# Substitutions in a minibinder against a CarD family regulator

The target is a CarD family transcriptional regulator from Bacillota.

Target sequence: MFGIGDKIVYPMHGAGVIEAIEEKEILGKKRKYYVMKMPMGDMKVMVPVDNVDEIGIREVIGSDEVEQVLAVLADDRTKMPQNWNRRYRINMDKIKSGNIYEIASVVRNLMLREREKGLSTGERKMLSNAKQILISEIVLAKDICEVEAEELVEKIVK

Starting binder sequence: MRDIVIEEYKKVMKKRNGEVDSLNDVKEVIAEVVDRAFKKMGVKRTEEMVTEALLIVFMMLIGKKGYALTEKELDELYEYLKKLVKREKAKN

This is the structural model for those sequences.
């Protein structure tokens, strides 16, 4: 059970703050929703209270845990497959896992590949999505602005 | 009825490779599943039965992690579902 002000992660969409709890009646059935405000894009998402476990909603990591995420961004030794289809599938599976360390690994590897070889259209979209998820969680975990989080990620991936 | 609705939901989602990427996709899935279920059952489409079928599909879709609805989209979907009840009843 989450409360107003709690920082949560919606898998595949990123981190946000519960701003309100609202009841909506749909076809005669009342349900409660968390109104989740996303830090990027100024968007509010409706999260059914009864489905949080099924959706995989979790708390945003602690500020001290961010250092471990940054360590992955700085020094992940994972080598990506050369085959595009296998590379794409492995990276997508990591993003779907909801594990922020796996997502950081994807961001690092795709950012480095972009700098050296370029990315396919599909890989650019994947990087954009994975980076957005990662940055949204860093923003809320460290209580810094989007620009600062973007700069931090860009600087540390080398 | 529930078993048939769930069966048709699975067929529709398999045809789409589990992909639902917009509010229009949500609307299309719900409408298609309900229509397929009633065609398979061969019964009169009462308001009560259509409403229950719509709720079953809605709950399966909204609990899925691939698409998150905004408040505005949820409100729009509700207005669409009310119209869909009327359309399904008219097929009798």
């Amino acid at each position: 059970m989450f409360g107003i002000g709690d920082k949560i992660v919606y898998p595949m969409h990123g981190a946000g703050v519960i701003e309100a709890i609202e009841e909506k009646e749909i076809l005669g059935k009342k349900r409660k929703y968390y109104v989740m405000k996303m830090p990027m894009g100024d968007m509010k998402v409706m999260v059914p209270v009864d489905n949080v476990d099924e959706i995989g909603i979790r708390e945003v990591i602690g500020s001290d845990e961010v250092e471990q995420v940054l360590a992955v961004l700085a020094d992940d030794r994972t080598k990506m497959p050369q085959n595009w289809n296998r590379r794409y599938r492995i990276n997508m599976d990591k993003i779907k896992s909801g594990n922020i360390y796996e997502i950081a690994s994807v961001v690092r590897n795709l950012m480095l590949r972009e700098r050296e070889k370029g990315l396919s259209t599909g890989e650019r979209k994947m990087l954009s999505n994975a980076k957005q998820i990662l940055i949204s969680e860093i923003v809320l975990a460290k209580d810094i602005c989007e620009v600062e989080a973007e700069e931090l990620v860009e600087k540390i991936v080398k | 009825m529930r078993d048939i609705v769930i069966e048709e939901y699975k067929k529709v989602m398999k045809k789409r490779n589990g992909e639902v990427d917009s509010l229009n996709d949500v609307k299309e899935v719900i409408a298609e599943v309900v229509d397929r279920a009633f065609k398979k059952m061969g019964v009169k489409r009462t308001e009560e039965m259509v409403t229950e079928a719509l709720l079953i599909v809605f709950m399966m879709l909204i609990g899925k992690k691939g698409y998150a609805l905004t408040e505005k989209e949820l409100d729009e979907l509700y207005e669409y579902l009310k119209k869909l009840v009327k359309r399904e009843k008219a097929k009798n």

All structures and outcomes here are model predictions, untested by experiment.

## Round 1: p.Asp35Glu + p.Glu71Lys

Incorporating p.Asp35Glu + p.Glu71Lys is predicted to boost affinity, making this variant the incumbent, the best design so far. In binder helix 4, Glu71 pairs with target Lys24 but lies near the like-charged target Glu22. Lysine instead forms a salt bridge with Glu22 and a backbone hydrogen bond with target Lys44. Binder position 35 makes no lasting contact, though neither substitution can be credited alone.

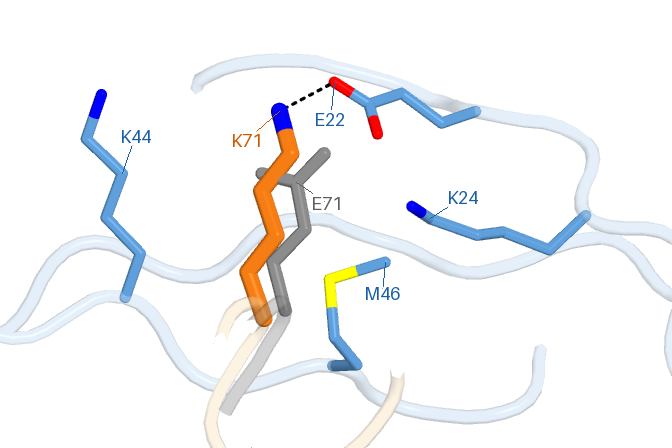
Binder p.Glu71Lys, old side chain gray and new orange, with target Glu22, Lys24, Lys44 and Met46 in blue. These views use one predicted model apiece and draw its polar contacts as dashes; the description keeps to bonds found in a majority of the models.

## Round 2: p.Tyr78Asp

Predicted engagement of the target intensifies with p.Tyr78Asp, which is carried forward. Tyrosine in binder helix 4 rests against target Ile26 and Leu27. Aspartate still touches Ile26 and hydrogen-bonds to the Leu27 backbone, suggesting that a short acceptor suits this site better than a large ring.

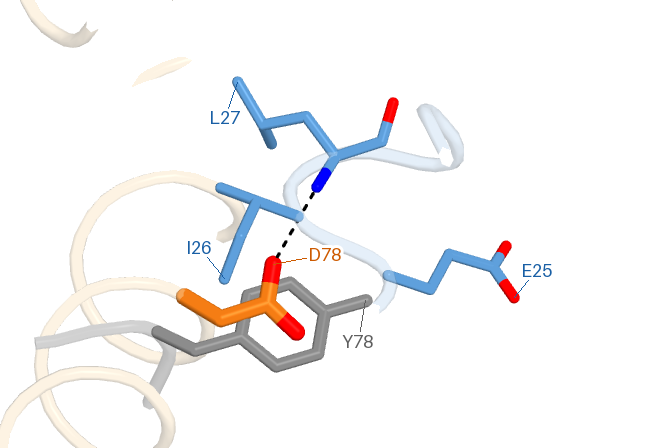
Binder p.Tyr78Asp with target Glu25, Ile26 and Leu27.

## Round 3: p.Ile62Lys + p.Ala68Leu

This pair renders the binder far less potent in predicted binding, so the incumbent stays. Position 62, in binder helix 3, trades target Pro48 for Glu54 and Ile55. In the binder loop, Leu68 adds target Val45 to alanine's partners, Tyr10 and His13, while binder Gly66 loses its backbone hydrogen bond to Tyr10. The larger residues may unseat the loop.

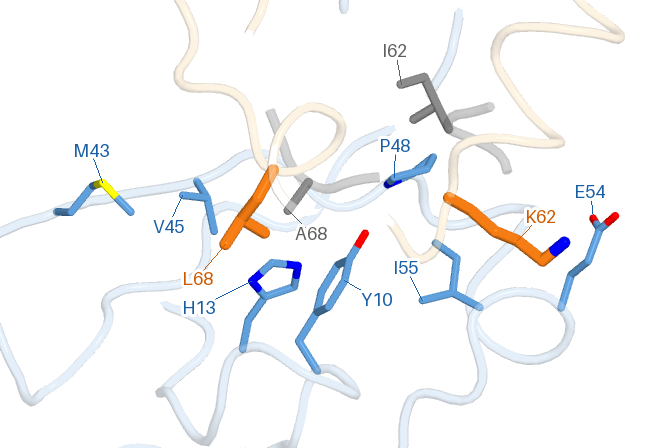
Binder p.Ile62Lys + p.Ala68Leu with target Tyr10, His13, Val45, Pro48, Glu54 and Ile55.

## Round 4: p.Ile62Asn + p.Leu69Val

For p.Ile62Asn + p.Leu69Val, the predicted call is reduced binding, and neither is kept. Binder Asn62 still meets target Pro48, and binder Val69 retains the backbone hydrogen bond to target Met46. However, binder Gly66 switches from target Tyr10 to His13, and binder Leu55 leaves target Ile26, so the cost may be indirect.

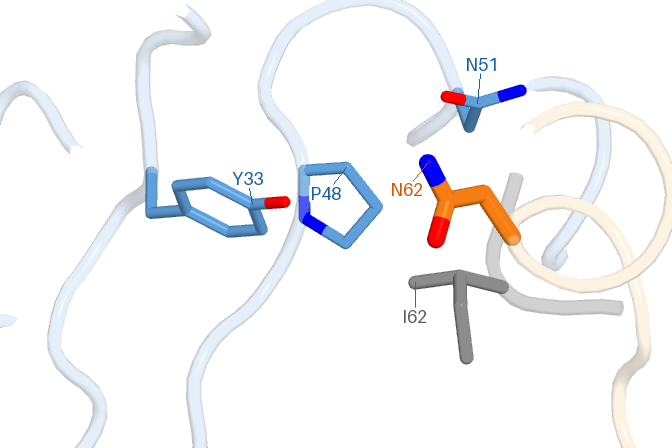
Binder p.Ile62Asn with target Tyr33, Pro48 and Asn51.

## Round 5: p.Ile56Leu

Incorporating p.Ile56Leu is expected to reduce affinity, so isoleucine stays. Neither residue at this helix 3 position touches the target consistently. Binder Ala68 gains target Val45 and binder Gly66 loses its bond to target Tyr10, but no direct contact explains the result.

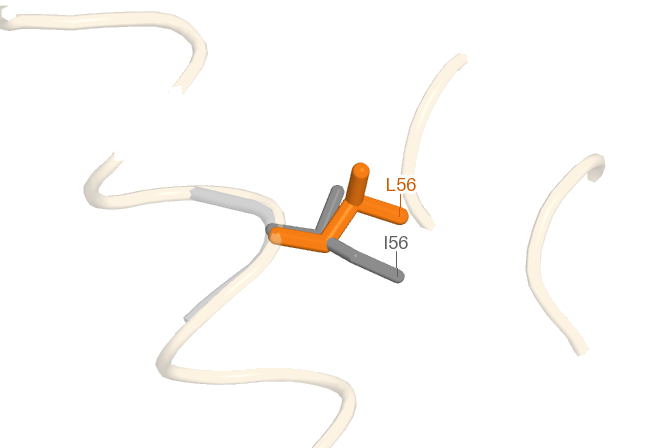
Binder p.Ile56Leu, with no target residue near enough to draw.

## Round 6: p.Phe58Tyr + p.Met59Tyr + p.Tyr67Val + p.Asp78Tyr

Predicted engagement by this variant wanes sharply, and the incumbent stands. Beforehand, binder Phe58 and Met59 lie against target Ile26 and Arg31, respectively, and binder Tyr67 grazes target Tyr10. The variant cannot be placed reliably, so its contacts are unknown. Undoing the favorable Asp78 substitution plausibly contributes.

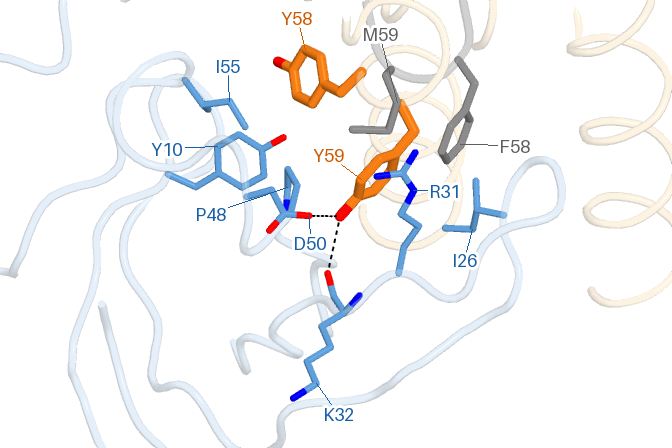
Binder p.Phe58Tyr + p.Met59Tyr with target residues including Ile26 and Arg31.

## Round 7: p.Lys64His + p.Leu81Ile

In the model, this pair renders the binder much less potent, and it is dropped. Binder position 64 exchanges a glancing contact with target Glu54 for one with Tyr10. Binder Ile81, like leucine, touches target Leu27, but binder Leu54 and Leu55 lose target Leu27 and Ile26, respectively. Either the lost positive charge or altered packing around the β-branched isoleucine could be responsible.

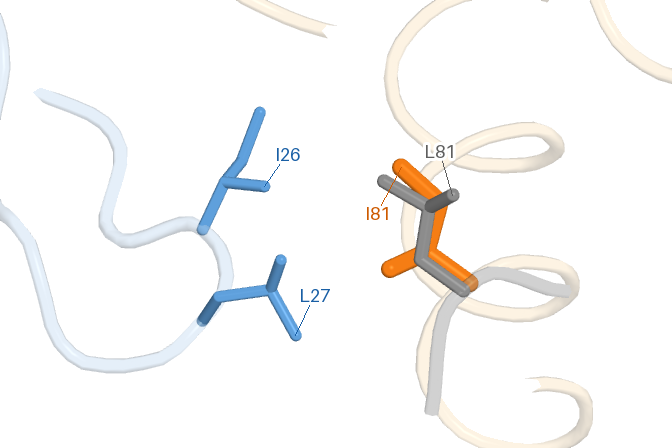
Binder p.Leu81Ile with target Ile26 and Leu27.

## Round 8: p.Leu74Val

The prediction for p.Leu74Val is reduced binding, so leucine remains. From binder helix 4, Leu74 reaches target Lys24, Ile26, Tyr33 and Met46. Valine keeps all but Tyr33, which suggests it is too short to fill this largely hydrophobic site.

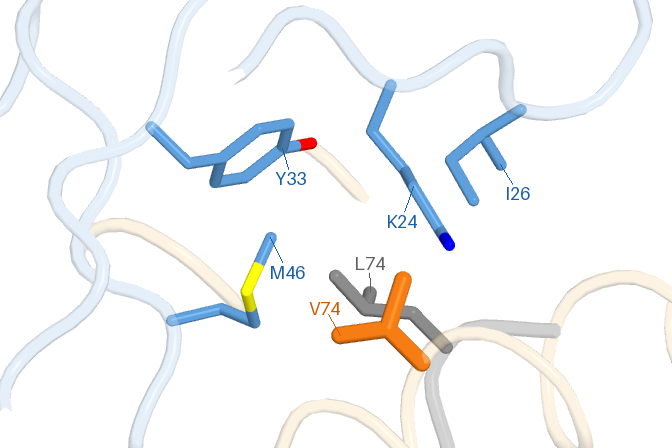
Binder p.Leu74Val with target Lys24, Ile26, Tyr33 and Met46.

## Round 9: p.Lys71Glu

Incorporating p.Lys71Glu is predicted to leave affinity about the same, and the incumbent keeps lysine. The salt bridge to target Glu22 gives way to one with target Lys24, perhaps offsetting the renewed repulsion from Glu22. This cautions against attributing the gain in round 1 to binder Lys71 alone.

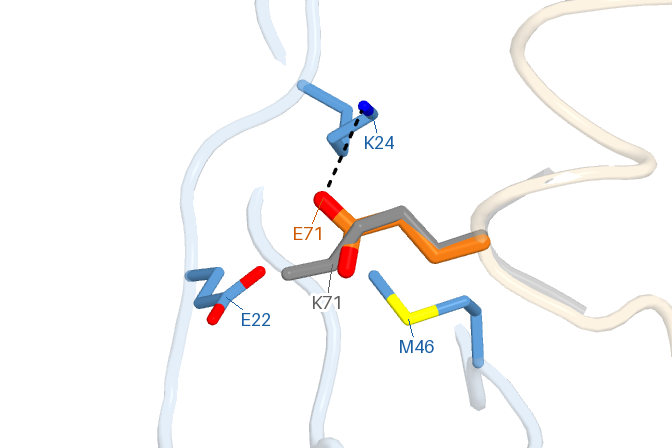
Binder p.Lys71Glu with target Glu22, Lys24 and Met46.

## Round 10: p.Lys71Glu + p.Asp78Tyr

Modelled engagement falls steeply with this double reversion, which is discarded. Binder Glu71 behaves as in round 9, while binder Tyr78 replaces the hydrogen bond to the target Leu27 backbone with packing. Since p.Lys71Glu alone is roughly neutral, the comparison points to the loss of Asp78, in agreement with round 2.

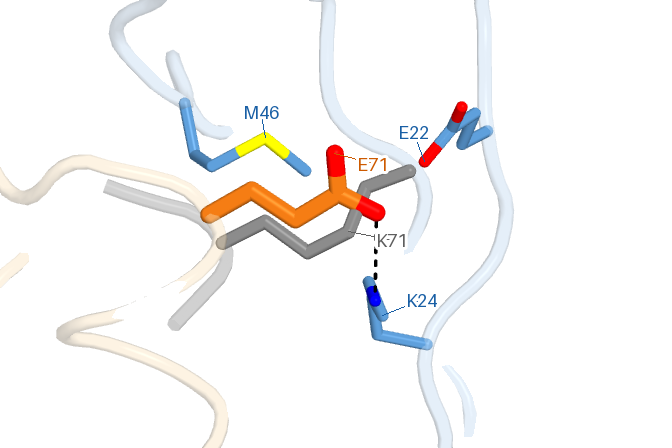
The binder's p.Lys71Glu substitution beside target Glu22, Lys24 and Met46.

## Round 11: p.Ile62Met + p.Ala68Leu

These substitutions are predicted to render the binder less potent, and the incumbent holds. Binder Met62 preserves contact with target Pro48, and binder Leu68 again adds target Val45, while binder Gly66 shifts from target Tyr10 to His13. Both Leu68 variants fare poorly, hinting at crowding, but both also replace Ile62.

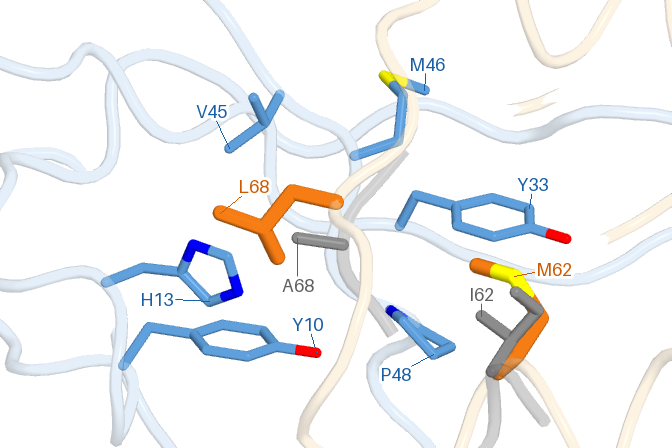
Binder p.Ile62Met + p.Ala68Leu with target Tyr10, His13, Val45 and Pro48.

## Round 12: p.Phe58Tyr + p.Met59Asp + p.Ile62Phe + p.Tyr67Val

Here the predicted call is enhanced binding, and all four substitutions enter the incumbent. Binder Tyr58 keeps target Ile26, adds Arg31 and hydrogen-bonds to target Tyr33. Binder Asp59 forms a salt bridge with Arg31, where methionine offers only packing. Binder Phe62 merely brushes target Pro48 and Ile55, whereas isoleucine sits against Pro48.

In the binder loop, Val67 turns a faint contact with target Tyr10 into a backbone hydrogen bond. Binder Lys64 also gains a salt bridge to target Glu54. Better polar pairing probably explains the gain, though no substitution is isolated. Tyr58 and Val67 also appear in round 6, so a poor combination need not disqualify its members.

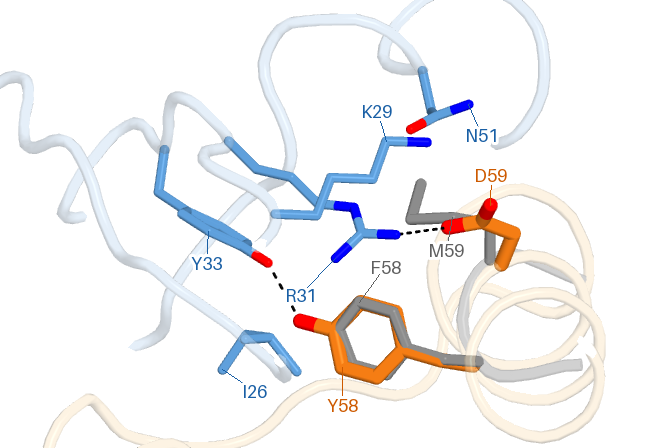
Binder p.Phe58Tyr + p.Met59Asp with target Ile26, Arg31 and Tyr33.

## Round 13: p.Leu69Trp

Incorporating p.Leu69Trp is expected to reduce affinity greatly, so leucine is retained. The backbone bond to target Met46 survives, but binder Lys64 loses target Glu54 and binder Gly66 loses its bond to target Tyr10. The bulky indole may distort the loop and the adjoining helix end.

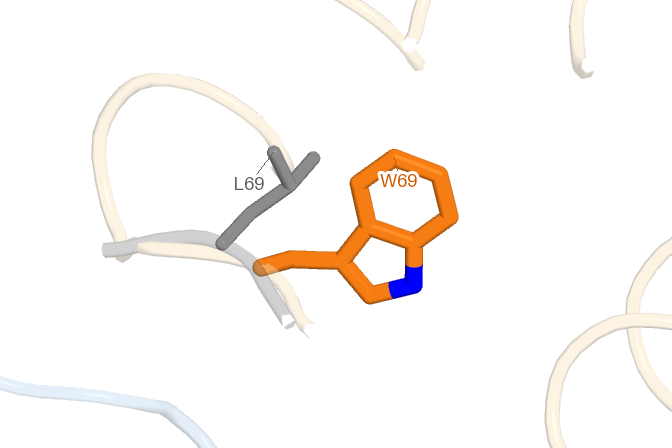
Binder p.Leu69Trp, with no target residue close enough to show.

## Round 14: p.Leu55Pro + p.Tyr58Thr + p.Phe62Tyr + p.Leu69Phe

Computed engagement by this variant wanes, leaving the incumbent in place. Binder Pro55 gives up target Leu27 and may disturb helix 3. Binder Thr58 loses target Ile26 and the hydrogen bond to Tyr33. These losses apparently outweigh the closer fit of binder Tyr62 against target Pro48, Asn51 and Ile55. Binder Phe69 keeps the backbone bond to target Met46.

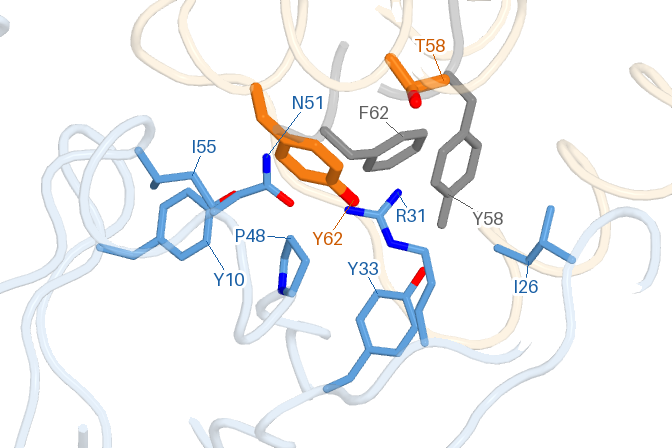
Binder p.Tyr58Thr + p.Phe62Tyr with target Ile26, Arg31, Tyr33, Pro48, Asn51 and Ile55.

## Round 15: p.Gly63Thr

The p.Gly63Thr substitution renders the binder less potent in the model and is not adopted. Glycine in binder helix 3 skims target Asn51, Glu54 and Ile55, whereas threonine settles against Asn51. Space may be tight here, but the contacts give no clear explanation.

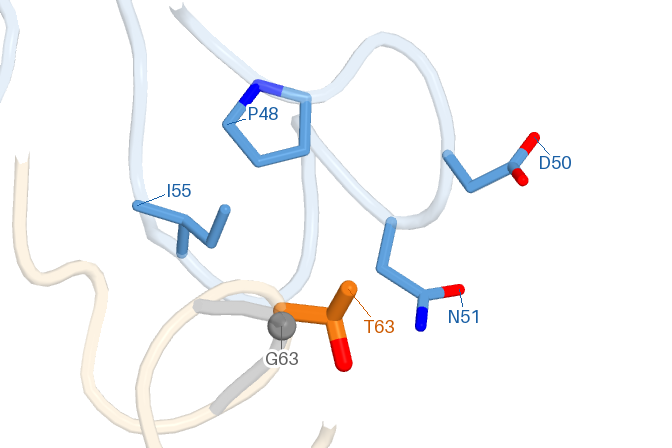
Binder p.Gly63Thr with target Pro48, Asp50, Asn51 and Ile55.

## The final design and what the predictions favor

The best design comes from round 12 and is predicted to bind far better than the start, with a confidently modelled interface. It carries p.Asp35Glu + p.Phe58Tyr + p.Met59Asp + p.Ile62Phe + p.Tyr67Val + p.Glu71Lys + p.Tyr78Asp.

Final binder sequence: MRDIVIEEYKKVMKKRNGEVDSLNDVKEVIAEVVERAFKKMGVKRTEEMVTEALLIVYDMLFGKKGVALTKKELDELDEYLKKLVKREKAKN

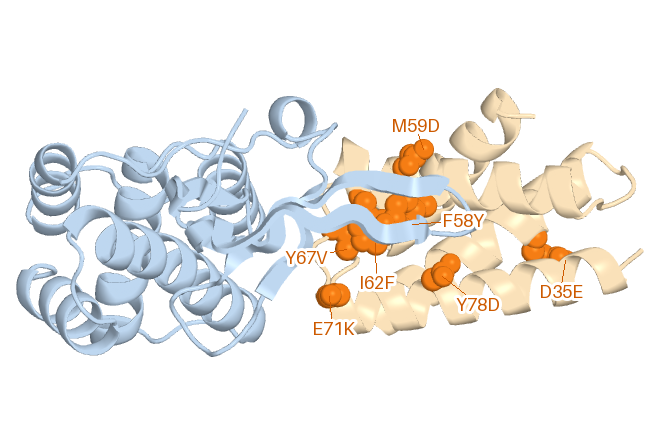
The final complex, target pale blue and binder pale orange, with side chains that differ from the start as orange spheres.

The predictions favor hydrophobic packing combined with well-placed polar partners. Binder leucines 54, 55 and 81 cover target Leu27, and binder position 74 needs leucine's reach toward target Tyr33. The best-supported polar choice is binder Asp78, bonded to the target Leu27 backbone. Binder Tyr58 and Asp59, facing target Tyr33 and Arg31, are favored as part of a group with Phe62 and Val67. Binder Lys64 and Asp75 pair with target Glu54 and Lys24, while binder position 71 accepts lysine or glutamate.

The binder loop holds target Tyr10, His13 and Met46 through backbone bonds, and appears best served by Gly66, Val67, Ala68 and Leu69. In the binder, the predictions disfavor Tyr78, Trp69, Val74, Thr63 and Leu56, and more tentatively extra bulk at 68 or proline in helix 3.